# Side-chain swaps in a minibinder for an SMI1/KNR4 family protein

The target was an SMI1/KNR4 family protein from the Bacillus subtilis group.

Target sequence: MNQKLEIQLKRISKNKNFRLNKGASTTVINHFEKKCKEIIPEEYKIFFSYINGGDMDGIEIACIHDPTESYQKETLYLEPLERSDFLAITDKRGLFIFGVETYGDLYVLEMKTGVIFWWDHEEDCLRKKWKSLNDFLKEKLDEIEEDTVELFF

Starting binder sequence: GLEELKAELEAARERLSGIKIEIIRYVAEGRNDGATKQVYADNYEQAEYIKELEREIAAAERQ

The two are predicted to dock like this:
């Protein structure tokens, strides 16, 4: 059981301003792994089983597509990212678009490691930013809660 | 009025989500051309517009 992730999931569930999808079924998650020929790290499987992406205060988090449903035009789906449009990227494989922040930078997931990078679109570079999903969520939730306090003071 | 501002904010957020999805499409296609630069400019303008609406709503709620 990943108790650190459970803490972040509880924080997320308490925020009524988030627009998050219900969790993906095991069947949907397993289908994604077969389609992409990648194994989703356990922490991310737990996350997607509770929350299948959505909007977290302007951070759009990717969802795993349910193959029984049509793709939606305004939904971010967890999809592979090809290397060819990143001049500063080394020859990495298994990168997926995990999220998009307010100004269009991407959060890119390295599936084999669970590391999330910040792609800075102006500089065209990937940055090692968070070693785990828990680290990513904790930092983003801390920032969201800090910004909310500043709006009232 | 305040309700009109909130409705406009909702619409603006939907437009921003659509622009973000277009950004991802261009990035996934490996494009770094003028159309790609324009969609990032559109995203910037929409994000800034949303911040203006949020400030206006906050000011109206303090009245």
């Amino acid at each position: 059981m990943n108790q650190k992730l459970e803490i972040q999931l509880k924080r997320i569930s308490k925020n009524k301003n988030f627009r998050l999808n219900k969790g993906a079924s095991t069947t949907v998650i397993n289908h994604f792994e077969k389609k992409c020929k990648e194994i989703i790290p356990e922490e991310y499987k737990i996350f997607f089983s509770y929350i299948n992406g959505g909007d977290m205060d302007g951070i759009e988090i990717a969802c795993i597509h349910d193959p029984t449903e049509s793709y939606q035009k305004e939904t971010l789906y967890l999809e592979p990212l090809e290397r060819s449009d990143f001049l500063a990227i080394t020859d990495k494989r298994g990168l997926f678009i995990f999220g998009v922040e307010t100004y269009g930078d991407l959060y890119v997931l390295e599936m084999k490691t669970g590391v999330i990078f910040w792609w800075d679109h102006e500089e065209d570079c990937l940055r090692k930013k968070w070693k785990s999903l828990n680290d990513f969520l904790k930092e983003k939730l801390d920032e969201i809660e800090e910004d909310t306090v500043e709006l009232f003071f | 009025g305040l309700e009109e501002l909130k409705a406009e904010l909702e619409a603006a957020r939907e437009r921003l989500s659509g622009i973000k999805i277009e950004i991802i499409r261009y990035v996934a296609e490996g494009r770094n051309d003028g159309a790609t630069k324009q969609v990032y400019a559109d995203n910037y303008e929409q994000a800034e517009y949303i911040k203006e609406l949020e400030r206006e709503i906050a000011a109206a709620e303090r009245q």

All structures and binding effects described here were predicted by computation, and none was measured.

## Binder helix 2 and the target's Y103 loop

Binding was modelled for a mutant carrying R31H and N43R, which fared far worse than the starting binder. Binder R31, in a loop, had made no stable contact, whereas N43, in helix 2, had hydrogen-bonded to the backbone of target T102 and Y103. The mutant could not be placed reliably on the target. N43R seemed the likelier cause, although this pair of swaps alone could not establish that. The starting binder remained the template, the best design so far and the basis for the next mutant.

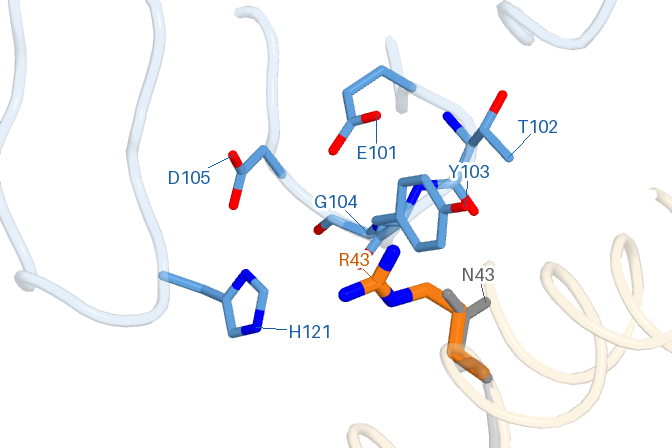
N43R near target T102, Y103 and G104, with the mutant laid onto the template's pose, the old side chain in gray, the new in orange and target residues in blue. Each close-up shows one of several predicted models, with close polar atoms joined by dashes; the description keeps to bonds found in a majority of the models.

With I23N and E48F together, predicted binding suffered badly. Binder I23, in helix 1, had only grazed target G104, while E48, in helix 2, had hydrogen-bonded to target Y103. Phenylalanine cannot supply that bond, but no dependable complex emerged, and the blame could not be assigned to either swap.

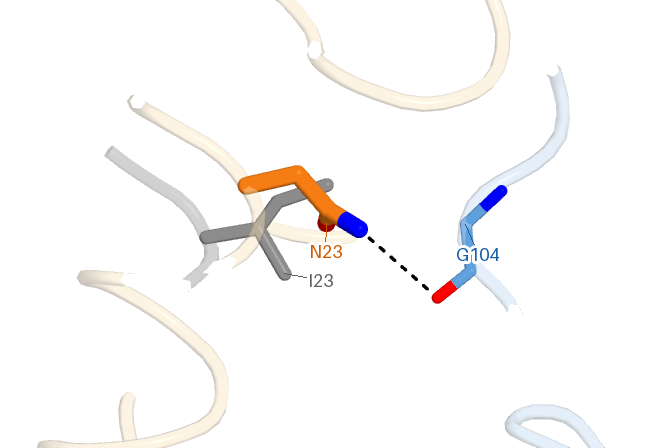
I23N beside target G104.

The predicted affinity conferred by N43R alone trailed far behind that of the template. The binding mode was again uncertain, and R31H was evidently not needed for a large loss. Asparagine's short amide can both donate and accept hydrogen bonds, and the long, charged arginine probably could not fit as neatly against the target backbone.

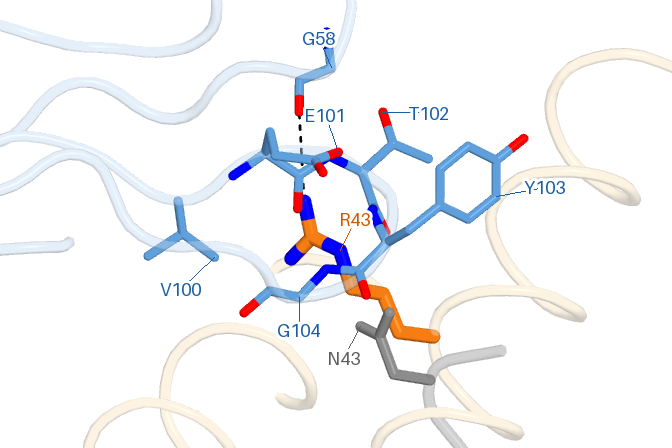
N43R with target G58 and the stretch from V100 to G104.

Binding was next evaluated for N43H, which was predicted to hurt it. Histidine can also form hydrogen bonds, and it cost less than arginine. The model gave no trustworthy arrangement, but the ring may have been too bulky to replace the amide beside target T102 and Y103.

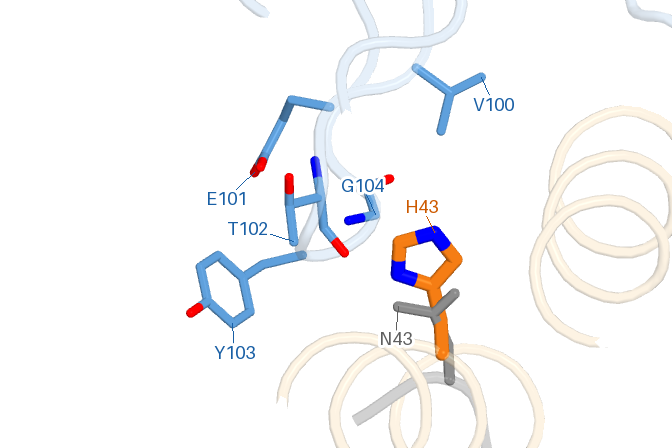
N43H with target residues V100 to G104.

When E10W accompanied N43H, computed binding again suffered. Binder E10, in helix 1, had lain just within reach of target R19, and the mutant's contacts could not be determined. The loss resembled that from N43H alone, so tryptophan showed no clear effect of its own.

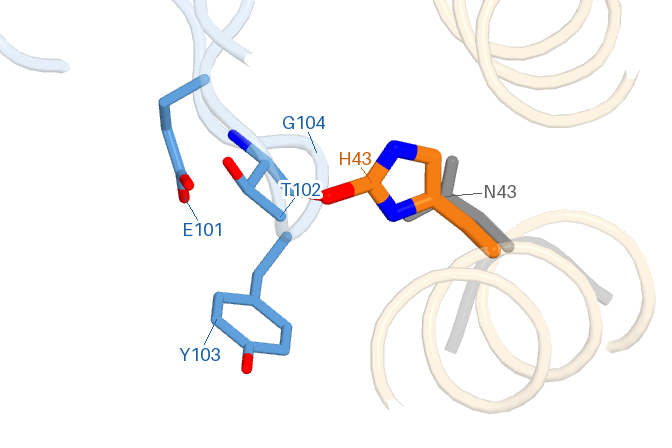
N43H in the double mutant, with target residues E101 to G104.

The expected affinity with E48D roughly equalled that of the template. The shorter aspartate kept the hydrogen bond to target Y103. Binder K51 lost its own bond to that tyrosine, while binder I24 gained contact with target L106. Either carboxylate apparently served here, and the template kept E48.

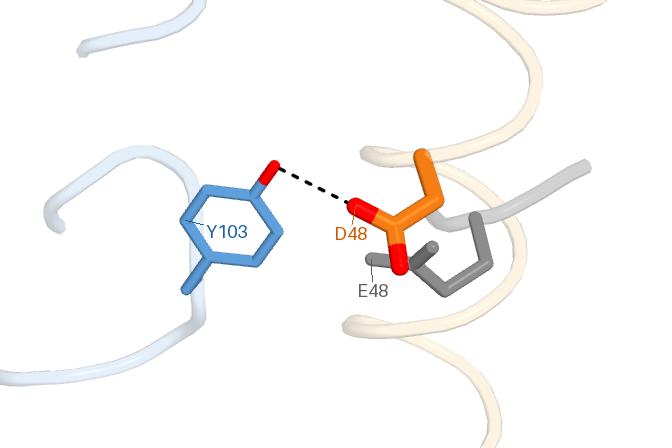
E48D beside target Y103.

Binding was computed for A47L, which weakened it. Binder A47, in helix 2, had rested against target Y103, and the leucine mutant had no well-defined placement. Alanine's methyl group allows a helix to approach an aromatic ring closely, so the larger side chain plausibly crowded the tyrosine.

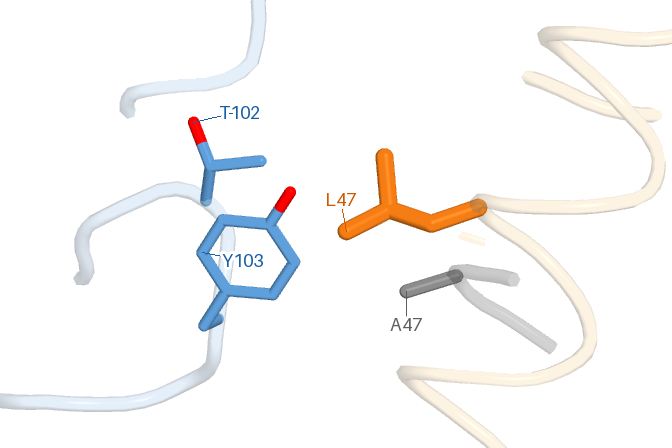
A47L beside target T102 and Y103.

In the case of N43F, predicted binding fell sharply, and no reliable complex was obtained. A phenyl ring adds bulk and cannot reproduce asparagine's hydrogen bonds to the backbone of target T102 and Y103. The result supported the inference that this site preferred a compact polar group.

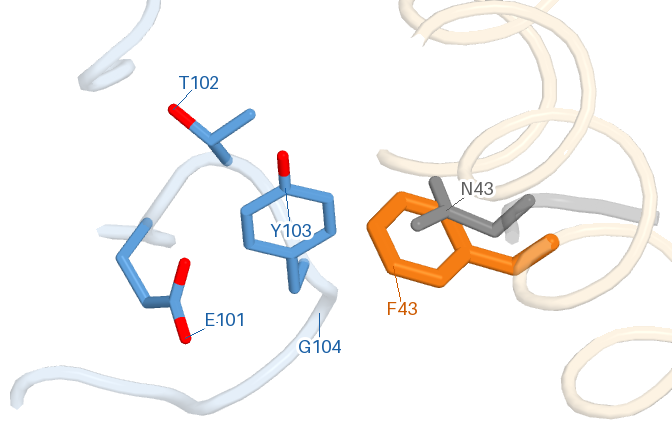
N43F with target residues E101 to G104.

## The face of binder helix 1

The modelled affinity conferred by E14D far exceeded that of the template. Binder E14 had only skimmed target E74, whereas D14 formed a salt bridge with target R19, despite lying near the like charge of E74. Binder R13 also settled against target R19, and binder Y40 against target W119. Since the charge was unchanged, the gain probably came from geometry, with a side chain one methylene shorter holding its carboxylate where the arginine could meet it. This mutant became the template.

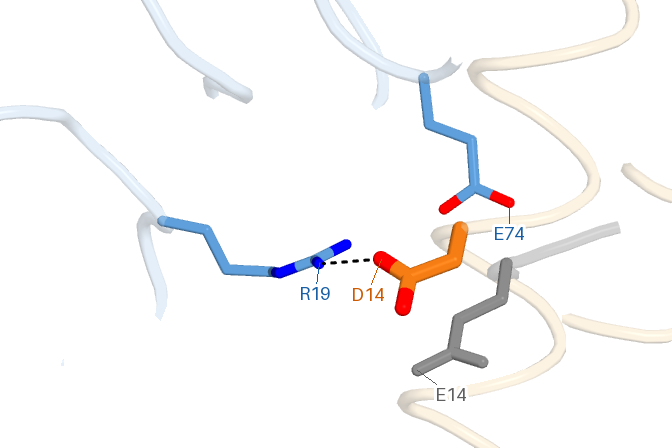
E14D with target R19 and E74.

Binding was evaluated for V27Y, which lowered it in the prediction. Binder V27 had nestled against target L106 and W119, with its backbone hydrogen-bonded to target R83. Tyrosine touched those residues and reached target L81 and F86 as well, but the backbone bond disappeared and binder Y40 lost contact with target W119. The ring's wider reach seemingly came at the expense of fit, and V27 was retained.

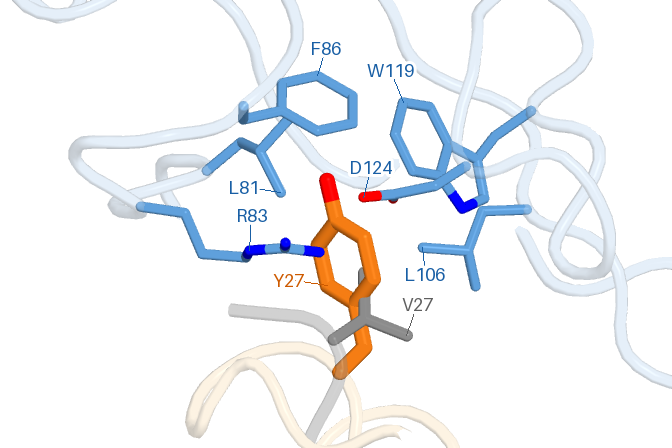
V27Y among target L81, R83, F86, L106 and W119.

With L16R, expected binding suffered. Binder L16 had made only glancing contact with target T102, and arginine did little more, brushing target G58 and T102. These contacts did not explain the loss.

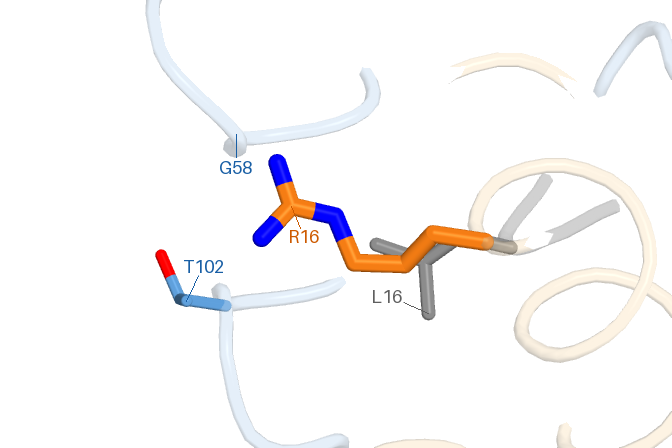
L16R near target G58 and T102.

The computed affinity of the mutant combining D14E and K20N fell far short of the template's. Glutamate at binder position 14 gave up the salt bridge to target R19. Binder K20 had lain across target V100 and T102 and hydrogen-bonded to the backbone of G58, but asparagine kept only the V100 contact. Contacts also shifted at binder R13, L16 and V27. Both swaps removed interactions, so either could have contributed.

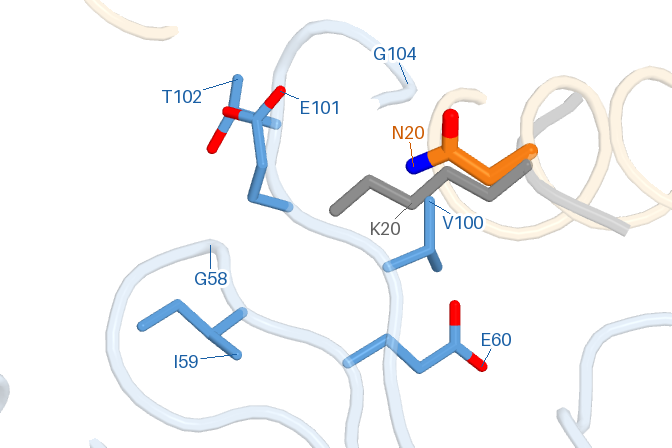
K20N with target G58, E60, V100 and T102.

## The end of binder helix 2 and the middle of helix 1

Binding was modelled for E54K, which helped it. Binder E54, late in helix 2, had lacked a steady partner. Lysine formed a salt bridge with target D57 and lay against target L151, a pairing suited to its charged tip and hydrocarbon stem. Elsewhere, binder R13 gained a salt bridge to target D55 and binder K20 a hydrogen bond to the backbone of target T102, although binder Y40 lost contact with target W119. The charge reversal probably complemented this acidic loop, and E54K joined E14D in the template.

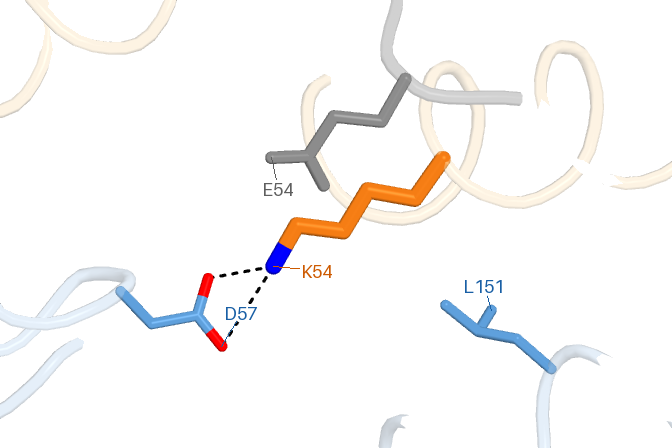
E54K with target D57 and L151.

When D14E was made alone, predicted binding declined. The salt bridge to target R19 dwindled to a marginal contact, and binder R13 lost its interactions with target N17, R19 and D55. Aspartate thus appeared to support its neighbour as well as its own ion pair, and it stayed. The larger loss in the earlier double mutant suggested that K20N had also been harmful, though the templates differed.

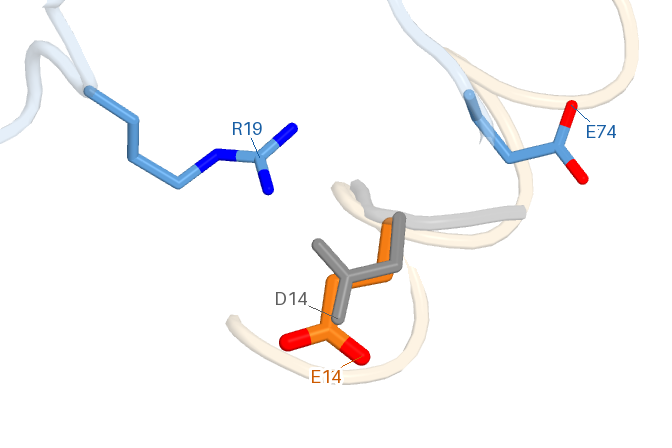
D14E with target R19 and E74.

The predicted affinity conferred by I24V and R55L together exceeded that of the template. In binder helix 1, V24 kept isoleucine's contacts with target L76 and I97 but no longer reached V100. In helix 2, binder L55 packed against target L151, which arginine had scarcely touched. Better hydrophobic contact there was a plausible source of the gain, but neither swap was tested alone. Both were carried forward.

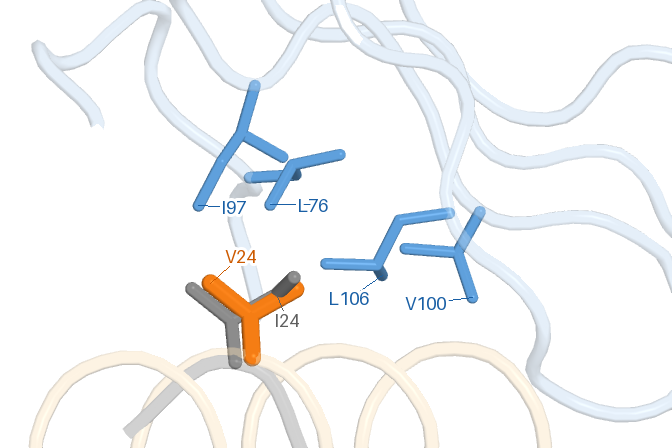
I24V among target L76, I97, V100 and L106.

## The target's loops and strands

Binding was evaluated for N43Y, which was predicted to hurt it severely. In this template, binder N43 hydrogen-bonded to the backbone of target T102 and leaned on Y103. Tyrosine bonded to the backbone of target E101, T102 and Y103 and extended its packing to G104. However, binder K20 traded its bonds to target E101 and T102 for one to G58, and binder R13 lost its salt bridge to target D55. As with the other large residues at position 43, bulk may have disturbed the fit, even though the local contacts looked richer.

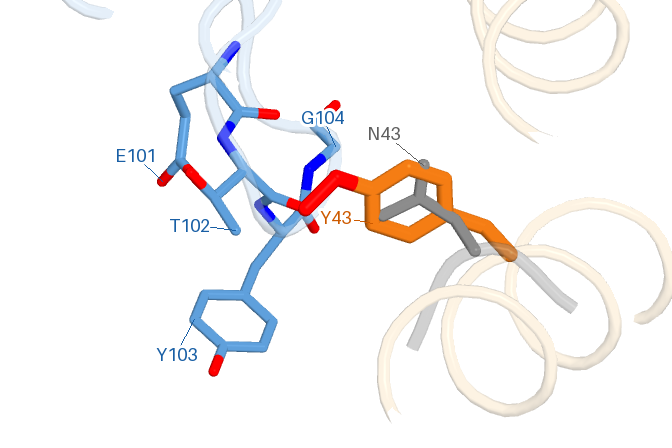
N43Y with target residues E101 to G104.

With R13Y, modelled binding suffered. Binder R13 had formed a salt bridge with target D55, hydrogen-bonded to the backbone of N17 and lain against R19 despite their like charges. Tyrosine spread over target R19, D55, D57 and G58 and hydrogen-bonded to D57, while binder K20 again shifted its bonding to target G58. A neutral ring apparently could not replace a positive charge beside these aspartates.

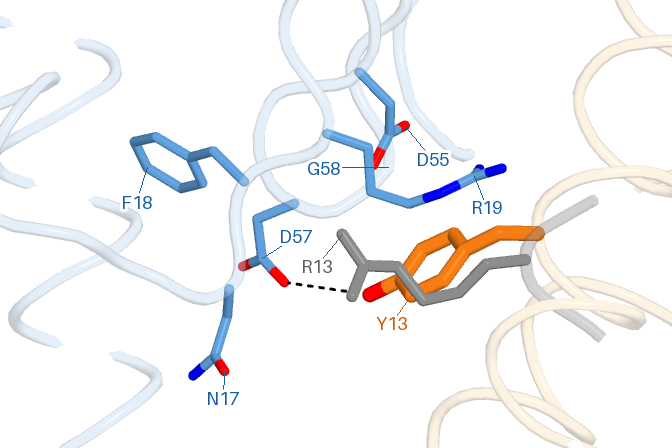
R13Y among target N17, R19, D55, D57 and G58.

The computed affinity with G18A about matched that of the template. Both glycine and alanine sat at the fringe of the interface, scarcely meeting target E74. Alanine generally favors a helix more than glycine does, but no binding benefit appeared, and the swap was not kept.

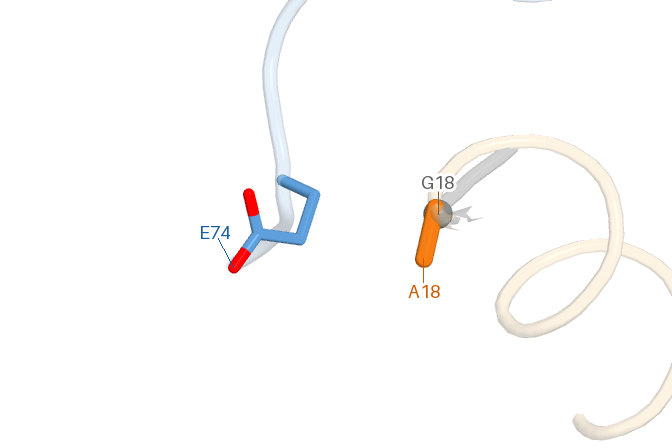
G18A near target E74.

Binding was predicted for V27E with Y40Q, which together weakened it greatly. Binder E27 touched target W119 and H121 but lost valine's contact with L106 and its backbone bond to R83. In helix 2, binder Q40 kept tyrosine's contact with target H121 but not G104, and binder K20 once more switched to target G58. A charge on a nonpolar patch and the loss of an aromatic ring were both plausible costs, but they could not be separated.

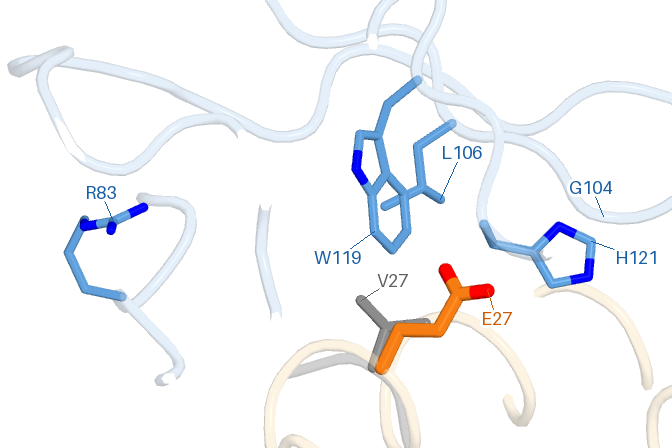
V27E among target R83, L106, W119 and H121.

## The interface as a whole

The best design carried E14D, I24V, E54K and R55L, and its predicted binding was far better than that of the starting binder.

Final binder sequence: GLEELKAELEAARDRLSGIKIEIVRYVAEGRNDGATKQVYADNYEQAEYIKELKLEIAAAERQ

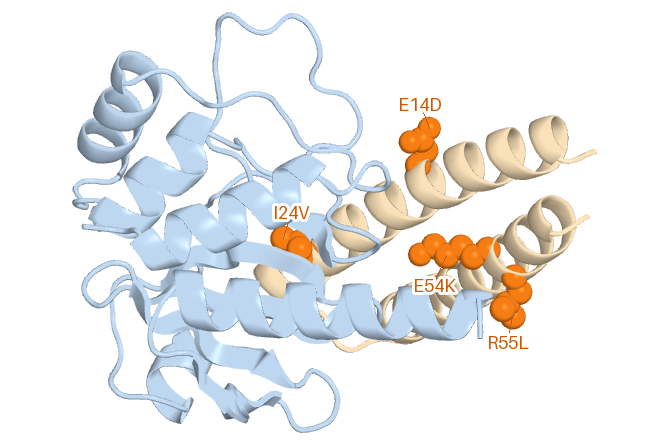
The final complex, with the target in pale blue, the binder in pale orange and the side chains that differ from the start as orange spheres.

The predictions favored a close fit around the target's Y103 loop, with a compact asparagine at binder position 43, a small alanine at 47 and either carboxylate at 48. Binder Y40 and Y44 supplied aromatic packing nearby. On helix 1, binder I21, V24 and V27 provided modest aliphatic side chains for the surface formed by target L76, I97, L106 and W119, while the long binder K20 lay across target V100 and reached the adjoining backbone.

The predictions also favored well-placed complementary charges: aspartate at binder position 14 for target R19, arginine at 13 for target D55, and lysine at 54 for target D57. Binder E10 also paired with target R19, and binder S17 hydrogen-bonded to target E60. Leucine at binder position 55 met target L151, though its benefit was seen only together with I24V.

The binder changes to avoid, according to these models, were larger side chains at 43 or 47, tyrosine at 13 or 27, arginine at 16 and glutamate at 14. Evidence against K20N, I23N, V27E, Y40Q and E48F came only from double mutants and was less certain. Side chains of suitable length and charge generally fared better than those that simply touched more of the target.